Mutations in a nanobody against a Larkinella nucleotidyltransferase domain-containing protein

The target is a nucleotidyltransferase domain-containing protein from Larkinella.

Target sequence: MLHSSLQAKLPQLIALLKNHKVKRAYAFGSVCTDRFTTQSDIDLLIDFEISEPFDGYAENFWNLEEELQKLLNRSVDLVPQHTLRNPYFISSVNRTRIPLYE

Starting nanobody, numbered sequentially along the chain: QVQLQESGGGLVQAGGSLRLSCAASGHTFLIKVVGWFRQAPGKEREFVGAIFTRSGRTSYADSVKDRFTISRDNAKNTVYLEMNNLKPEDTAVYYCAARHYNLPDTASENWYDYWGQGTQVTVSS

Backbone model:
């Protein structure tokens, strides 16, 4: 179940992600569990609308991460789906992930 | 993609100091953690320490704590391993490794996707 602090911000979160070319997004990690604390990062798996990498990708990614941290008032760990290659990490993500939108 | 290259290895006397560099190229903005590992001849590769590139938070293996320091220069896309009070048992090939996610466990090599070629450190007695 998605932590209430993230749920409260969900409309703004989704709008911000869509404004930065994200076509699908998931939360994963502690924010999807009872282990989420005030010290926890928010972990997001994101899938961009167009092929990665694209022109302006670095700036788009950095701006999105910065804006998310401002919105959520904590560290955000943005993981693009195109970087998933490690089977241990993929398993970890799949155990907890919750769709934000698809 | 990300490419990593270590440098700064060499021969040093016991008690001496050495600084290793890990230079990153490619999509460096995606790097969230850089770890240092080492492998002595005939032994398994072991964790030395790690740095979270955004926060600067560090962690170290007990065997090197208080002797080794990891730092970063984000403008140069470079992470450093400063090794002080070196001992013969620190002799190894040192590798830097990187990954695109923060996950708490920095010590397991299985969580790192990109690896450098390694640089030899030899500490004479």
């Amino acid at each position: 179940m998605l932590h209430s602090s993230l749920q409260a911000k969900l409309p703004q979160l989704i709008a911000l992600l869509k404004n930065h070319k994200v076509k699908r997004a998931y939360a994963f990690g502690s924010v999807c569990t009872d282990r989420f604390t005030t010290q926890s990062d928010i972990d997001l798996l994101i899938d961009f609308e167009i092929s990665e990498p694209f022109d302006g990708y670095a700036e788009n990614f950095w701006n999105l991460e910065e804006e998310l941290q401002k919105l959520l008032n904590r560290s955000v760990d943005l993981v693009p789906q195109h970087t998933l290659r490690n089977p241990y990490f993929i398993s970890s993500v799949n155990r907890t992930r919750i769709p934000l939108y698809e | 993609q990300v490419q990593l290259q270590e440098s700064g290895g060499g021969l040093v006397q016991a008690g001496g100091s050495l600084r290793l560099s890990c230079a990153a190229s490619g999509h460096t903005f995606l790097i969230k953690v850089v770890g240092w590992f080492r492998q002595a001849p005939g032994k398994e590769r072991e964790f030395v320490g790690a740095i979270f590139t955004r926060s600067g938070r560090t962690s170290y293996a007990d065997s090197v704590k208080d002797r080794f320091t990891i730092s970063r220069d984000n403008a140069k896309n470079t992470v450093y391993l400063e090794m002080n009070n070196l001992k013969p048992e620190d002799t190894a090939v040192y590798y830097c490794a990187a990954r695109h996610y923060n996950l708490p466990d920095t010590a397991s090599e299985n969580w790192y996707d990109y690896w450098g070629q390694g640089t030899q450190v030899t500490v004479s007695s």

All structures and binding outcomes here are predictions from computer models, not measurements.

1. The first mutant carries P104D in CDR3, where the proline has no stable contact with the target. Predicted binding is essentially unchanged, so the starting design remains the baseline. D104 also finds no partner. Elsewhere, binder Y101 gains a hydrogen bond to target N86, while binder K32 loses a salt bridge to target E65 and binder N102 loses a hydrogen bond to target D41.

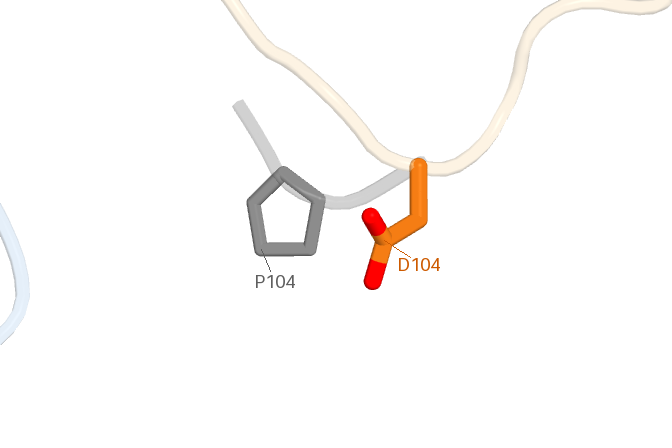
P104D, with no target residue close enough to draw; close-ups show the old side chain in gray, the new in orange and target residues in blue. Each close-up shows one of several predicted models, with close polar atoms joined by dashes; only those that persist from model to model count as bonds in the text.

2. Y101W and L103I alter two CDR3 residues that rest against target F89. The predicted effect is negative, and the pair is dropped. W101 still reaches F89, but I103 has no lasting contact, and binder N102 loses its bond to target D41 and its packing against D77. Isoleucine's earlier branching may fit poorly, although the two mutations cannot be separated.

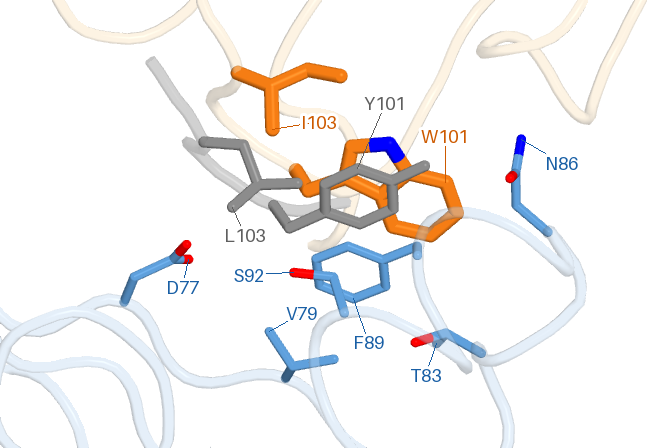
Y101W and L103I with target D77, V79, T83, N86, F89 and S92.

3. D113Q replaces a CDR3 aspartate that lies against target R85 and hydrogen-bonds to N86. Predicted binding is sharply reduced, and the baseline stands. The mutant cannot be placed reliably on the target. A short, acidic side chain probably suits this spot beside an arginine better than a longer, neutral one.

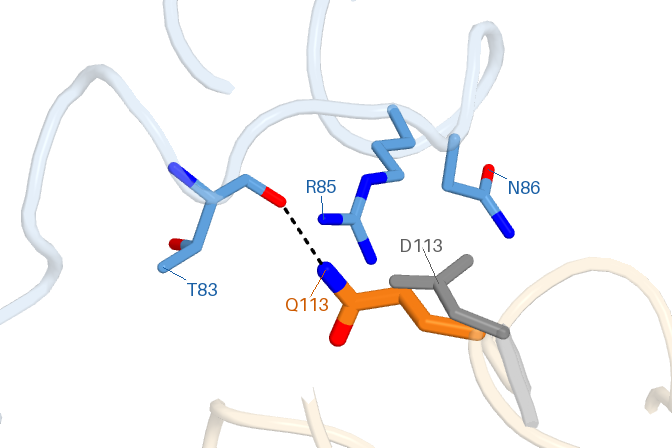
D113Q with target T83, R85 and N86.

4. K32R changes a CDR1 lysine that forms salt bridges with target E65 and D77 and a hydrogen bond to the L78 backbone. The mutation is roughly neutral for predicted binding and is not adopted. R32 retains only the E65 bridge, and binder N102 loses its bond to target D41. Keeping a positive charge in this acidic region may be enough.

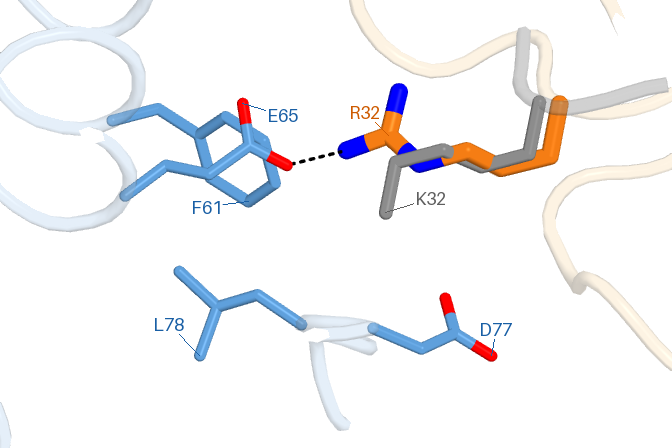
K32R with target F61, E65, D77 and L78.

5. F29V and K32P are combined in CDR1. F29 sits against target Y57, A58, F61 and W62, while K32 pairs with E65 and D77. The predicted effect is strongly negative, and neither is kept. No dependable binding arrangement emerges. Valine may cover too little of the aromatic patch, and proline removes a charge and constrains the backbone; either could be responsible.

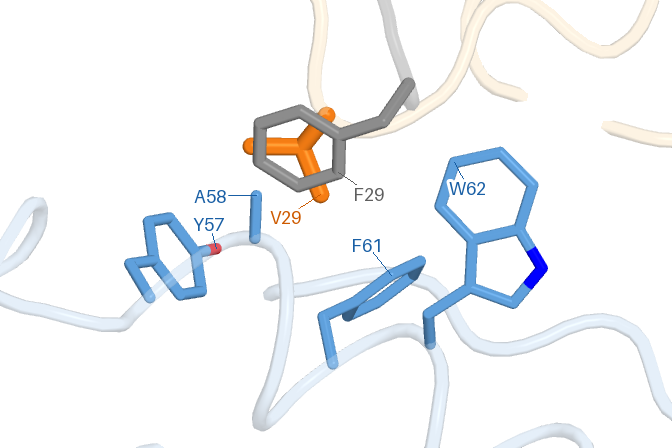
F29V with target Y57, A58, F61 and W62, the mutant overlaid on the baseline's pose.

6. L30K affects the CDR1 leucine that contacts target F61 and P80. A large reduction in predicted binding follows, leaving the baseline in place. The modeled complex is uncertain, but a charged amine is likely a poor partner for these nonpolar rings.

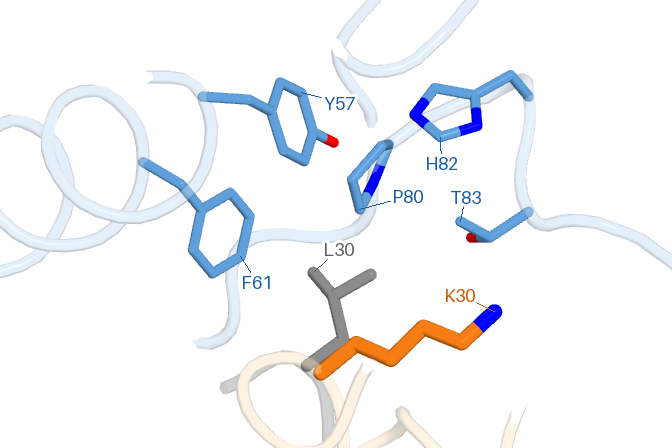
L30K with target Y57, F61, P80, H82 and T83.

7. H100D substitutes the CDR3 histidine lying against target T83. Predicted binding is reduced, and the mutation is discarded. D100 still touches T83, while binder N102 loses its bond to target D41. That bond also disappears in neutral mutants, so the likelier cause is exchanging a ring for a small, charged group.

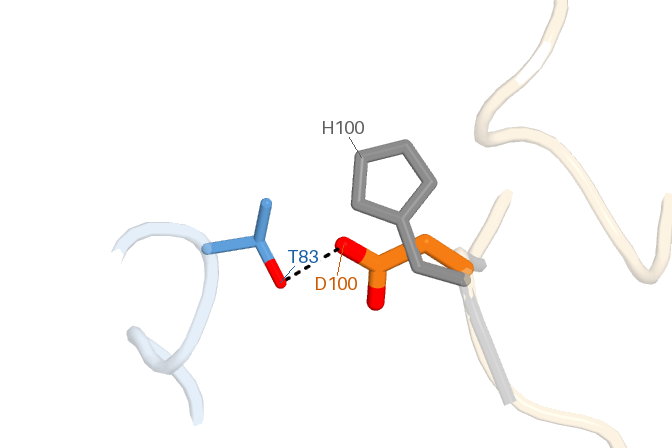
H100D with target T83.

8. D113Y and Y114R change neighbors in CDR3: D113 engages target R85 and N86, and Y114 grazes R85. Together they have a large negative predicted effect and are rejected. The mutant's position on the target is unresolved. Removing an acid and adding a base near R85 could be electrostatically unfavorable, but their separate effects are unknown.

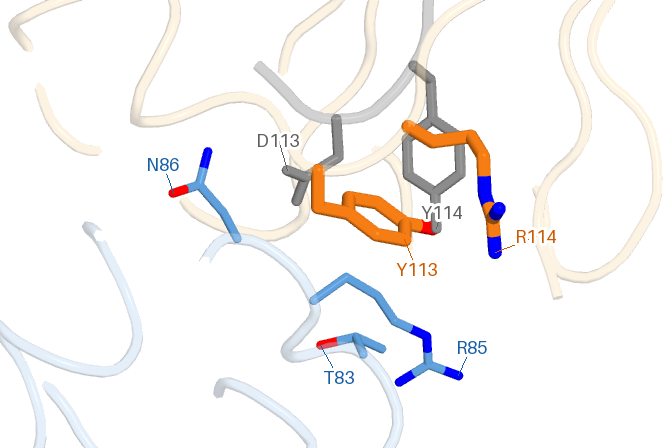
D113Y and Y114R with target T83, R85 and N86.

9. W111E replaces the CDR3 tryptophan that lies across target Y88, F89 and S92. The baseline is retained because predicted binding is reduced. The model gives no trustworthy placement. Glutamate presumably cannot supply the broad, nonpolar face that tryptophan offers the two aromatic rings.

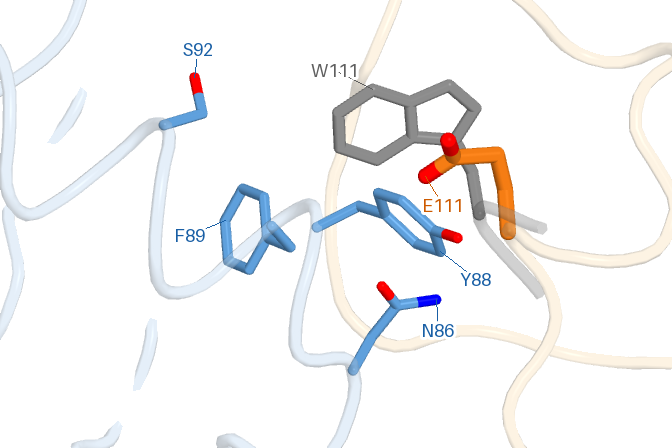
W111E with target N86, Y88, F89 and S92.

10. Y101L and N102D are introduced together in CDR3. Y101 contacts target F89; N102 hydrogen-bonds to target D41 and, through its backbone, to D77, which it also lies against. Predicted binding is greatly reduced, and the pair is set aside. With no reliable complex to inspect, both the lost aromatic ring and repulsion between D102 and the target aspartates are plausible causes.

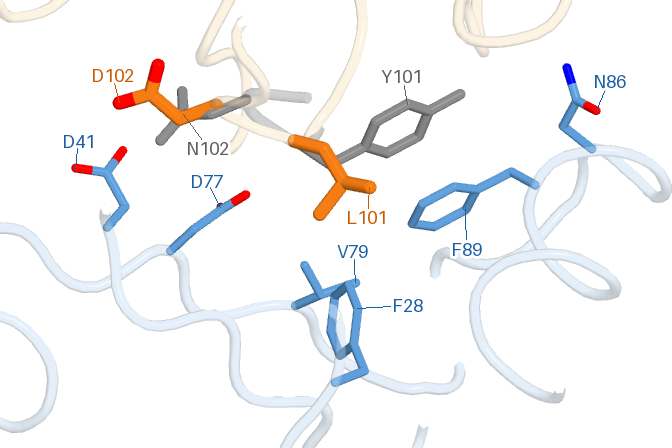
Y101L and N102D with target F28, D41, D77, V79, N86 and F89.

11. K32F and D113T remove the CDR1 salt bridges' lysine, partner of target E65 and D77, and the CDR3 aspartate beside target R85 and N86. The predicted effect is severely negative, so the baseline holds. The binding geometry is uncertain. Both sites lose a complementary charge, though the D113Q result suggests that losing the aspartate could suffice.

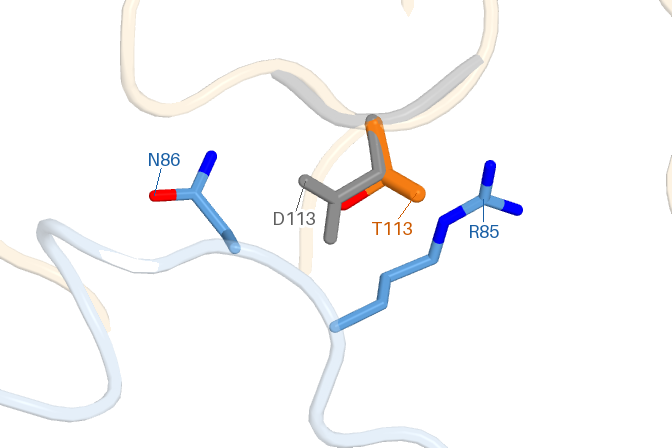
D113T with target R85 and N86, the mutant overlaid on the baseline's pose.

12. Y114P changes the CDR3 tyrosine that brushes target R85. This mutant shows reduced predicted binding and is not kept. It has no well-defined placement, and so light a contact hardly explains the result. Proline may distort the loop next to binder D113.

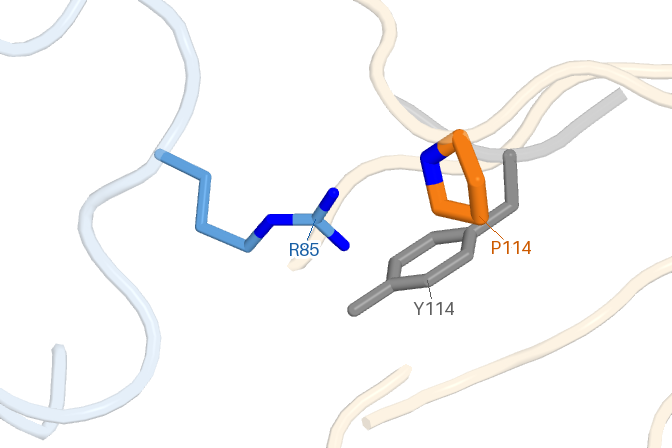
Y114P with target R85.

13. Y114W puts a larger aromatic at that same light contact with target R85. The predicted effect is negative, and tyrosine stays. Again the complex is poorly defined. Since both proline and tryptophan fare worse, tyrosine's particular shape may help support the loop.

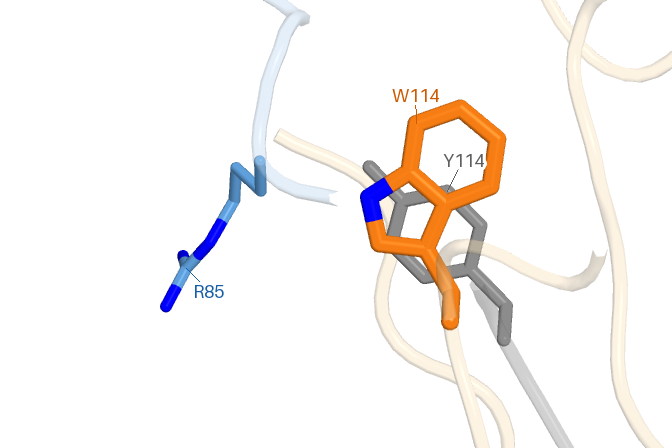
Y114W with target R85.

14. R54L replaces the CDR2 arginine that forms a salt bridge with target E65. Predicted binding is reduced, and the baseline is unaltered. L54 only skims target Q69; binder N102 also loses its bond to target D41, and binder D113 its packing against target R85. The missing charge pair is the most direct explanation.

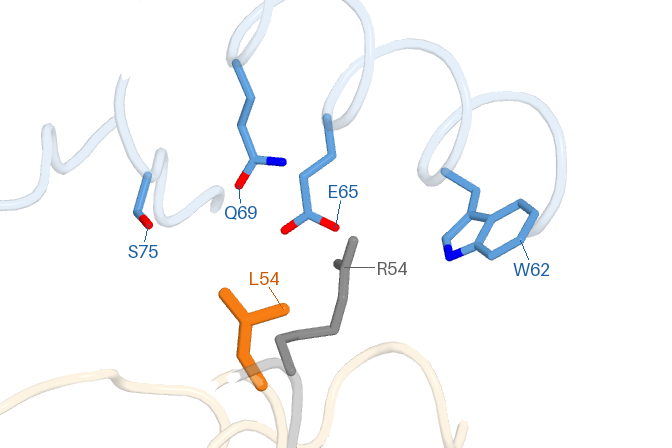
R54L with target W62, E65, Q69 and S75.

15. Y101W is paired with N102K, changing the CDR3 tyrosine against target F89 and the asparagine that bonds to target D41 and D77. Predicted binding is improved, and this mutant becomes the baseline. W101 contacts target N86 as well as F89. K102 gives up D41, keeps the D77 contacts, and hydrogen-bonds to target S75 and the V76 backbone. A broader ring and a long, positive side chain in acidic surroundings may both help, but neither can be credited alone.

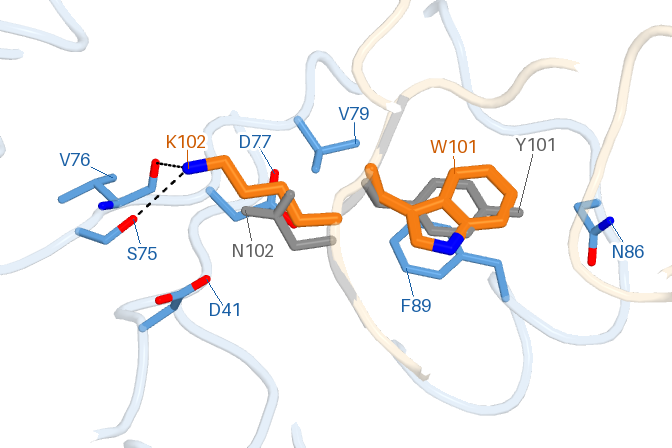
N102K and Y101W with target D41, S75, V76, D77, V79, N86 and F89.

16. W101M replaces the new tryptophan, which rests on target N86 and F89. The predicted effect is negative, so W101 is retained. M101 touches target V79 and F89, but binder W111 loses contact with target S92, and binder D113 no longer packs against target R85 and N86. A rigid aromatic ring may brace CDR3 better than flexible methionine.

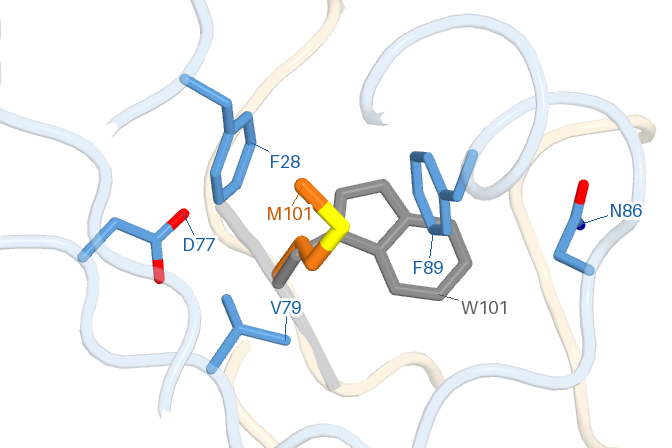
W101M with target F28, D77, V79, N86 and F89.

17. H100F changes the CDR3 histidine next to target T83. The predicted effect is positive, and the mutation joins the baseline. F100 keeps the T83 contact, and binder L103 regains contact with target F89. Taken with H100D, this suggests that a nonpolar ring suits the site, perhaps by covering the threonine's methyl group.

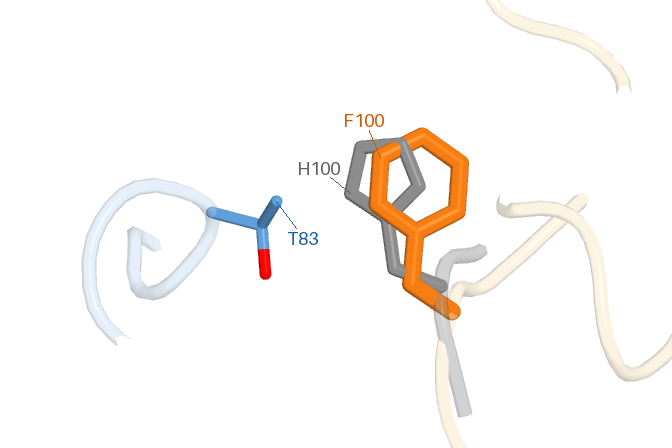
H100F with target T83.

18. P104D is applied to the current baseline, in which the CDR3 proline has no persistent target contact. This time predicted binding is improved, and the mutation is kept. D104 only brushes target S92, while binder W111 loses its contact there. These contacts do not explain the gain; the contrast with the first mutant suggests a dependence on the surrounding loop.

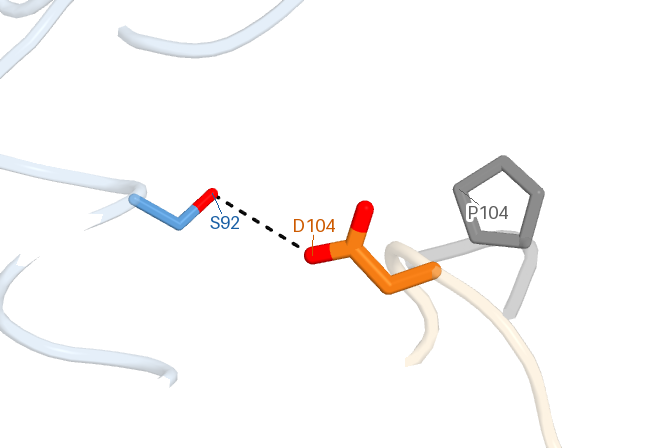
P104D with target S92.

The best design carries H100F, Y101W, N102K and P104D. Its predicted binding is greatly improved over the start, and its interface is modeled with moderate confidence.

Final sequence: QVQLQESGGGLVQAGGSLRLSCAASGHTFLIKVVGWFRQAPGKEREFVGAIFTRSGRTSYADSVKDRFTISRDNAKNTVYLEMNNLKPEDTAVYYCAARFWKLDDTASENWYDYWGQGTQVTVSS

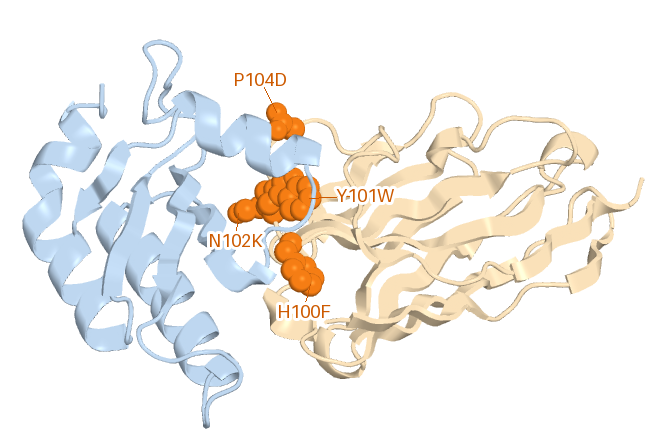
The final complex, with the target in pale blue, the binder in pale orange and the changed side chains as orange spheres.

The predictions favor nonpolar side chains over the target's aromatic patches. Binder F29 covers target Y57, A58, F61 and W62, and L30 meets target F61 and P80. In CDR3, rings are preferred: F100 against target T83, W101 against N86 and F89, and W111 against Y88 and F89. Binder L103, which ends up against target F28, is changed only in a paired mutant, so its role is less certain.

The acidic region favors positive residues: lysine or arginine at binder position 32 near target E65 and D77, R54 opposite E65, and, alongside W101, K102 near target S75 and D77. Target R85 and N86 favor aspartate at binder position 113, with tyrosine at 114. Aspartate at 104 helps only in the altered loop.

The predictions argue against charges at binder positions 30, 100 and 111, methionine at 101, loss of the charge at 54, and replacement of D113 or Y114. Paired mutants also caution, less directly, against a smaller residue at 29, an uncharged one at 32 and an acid at 102.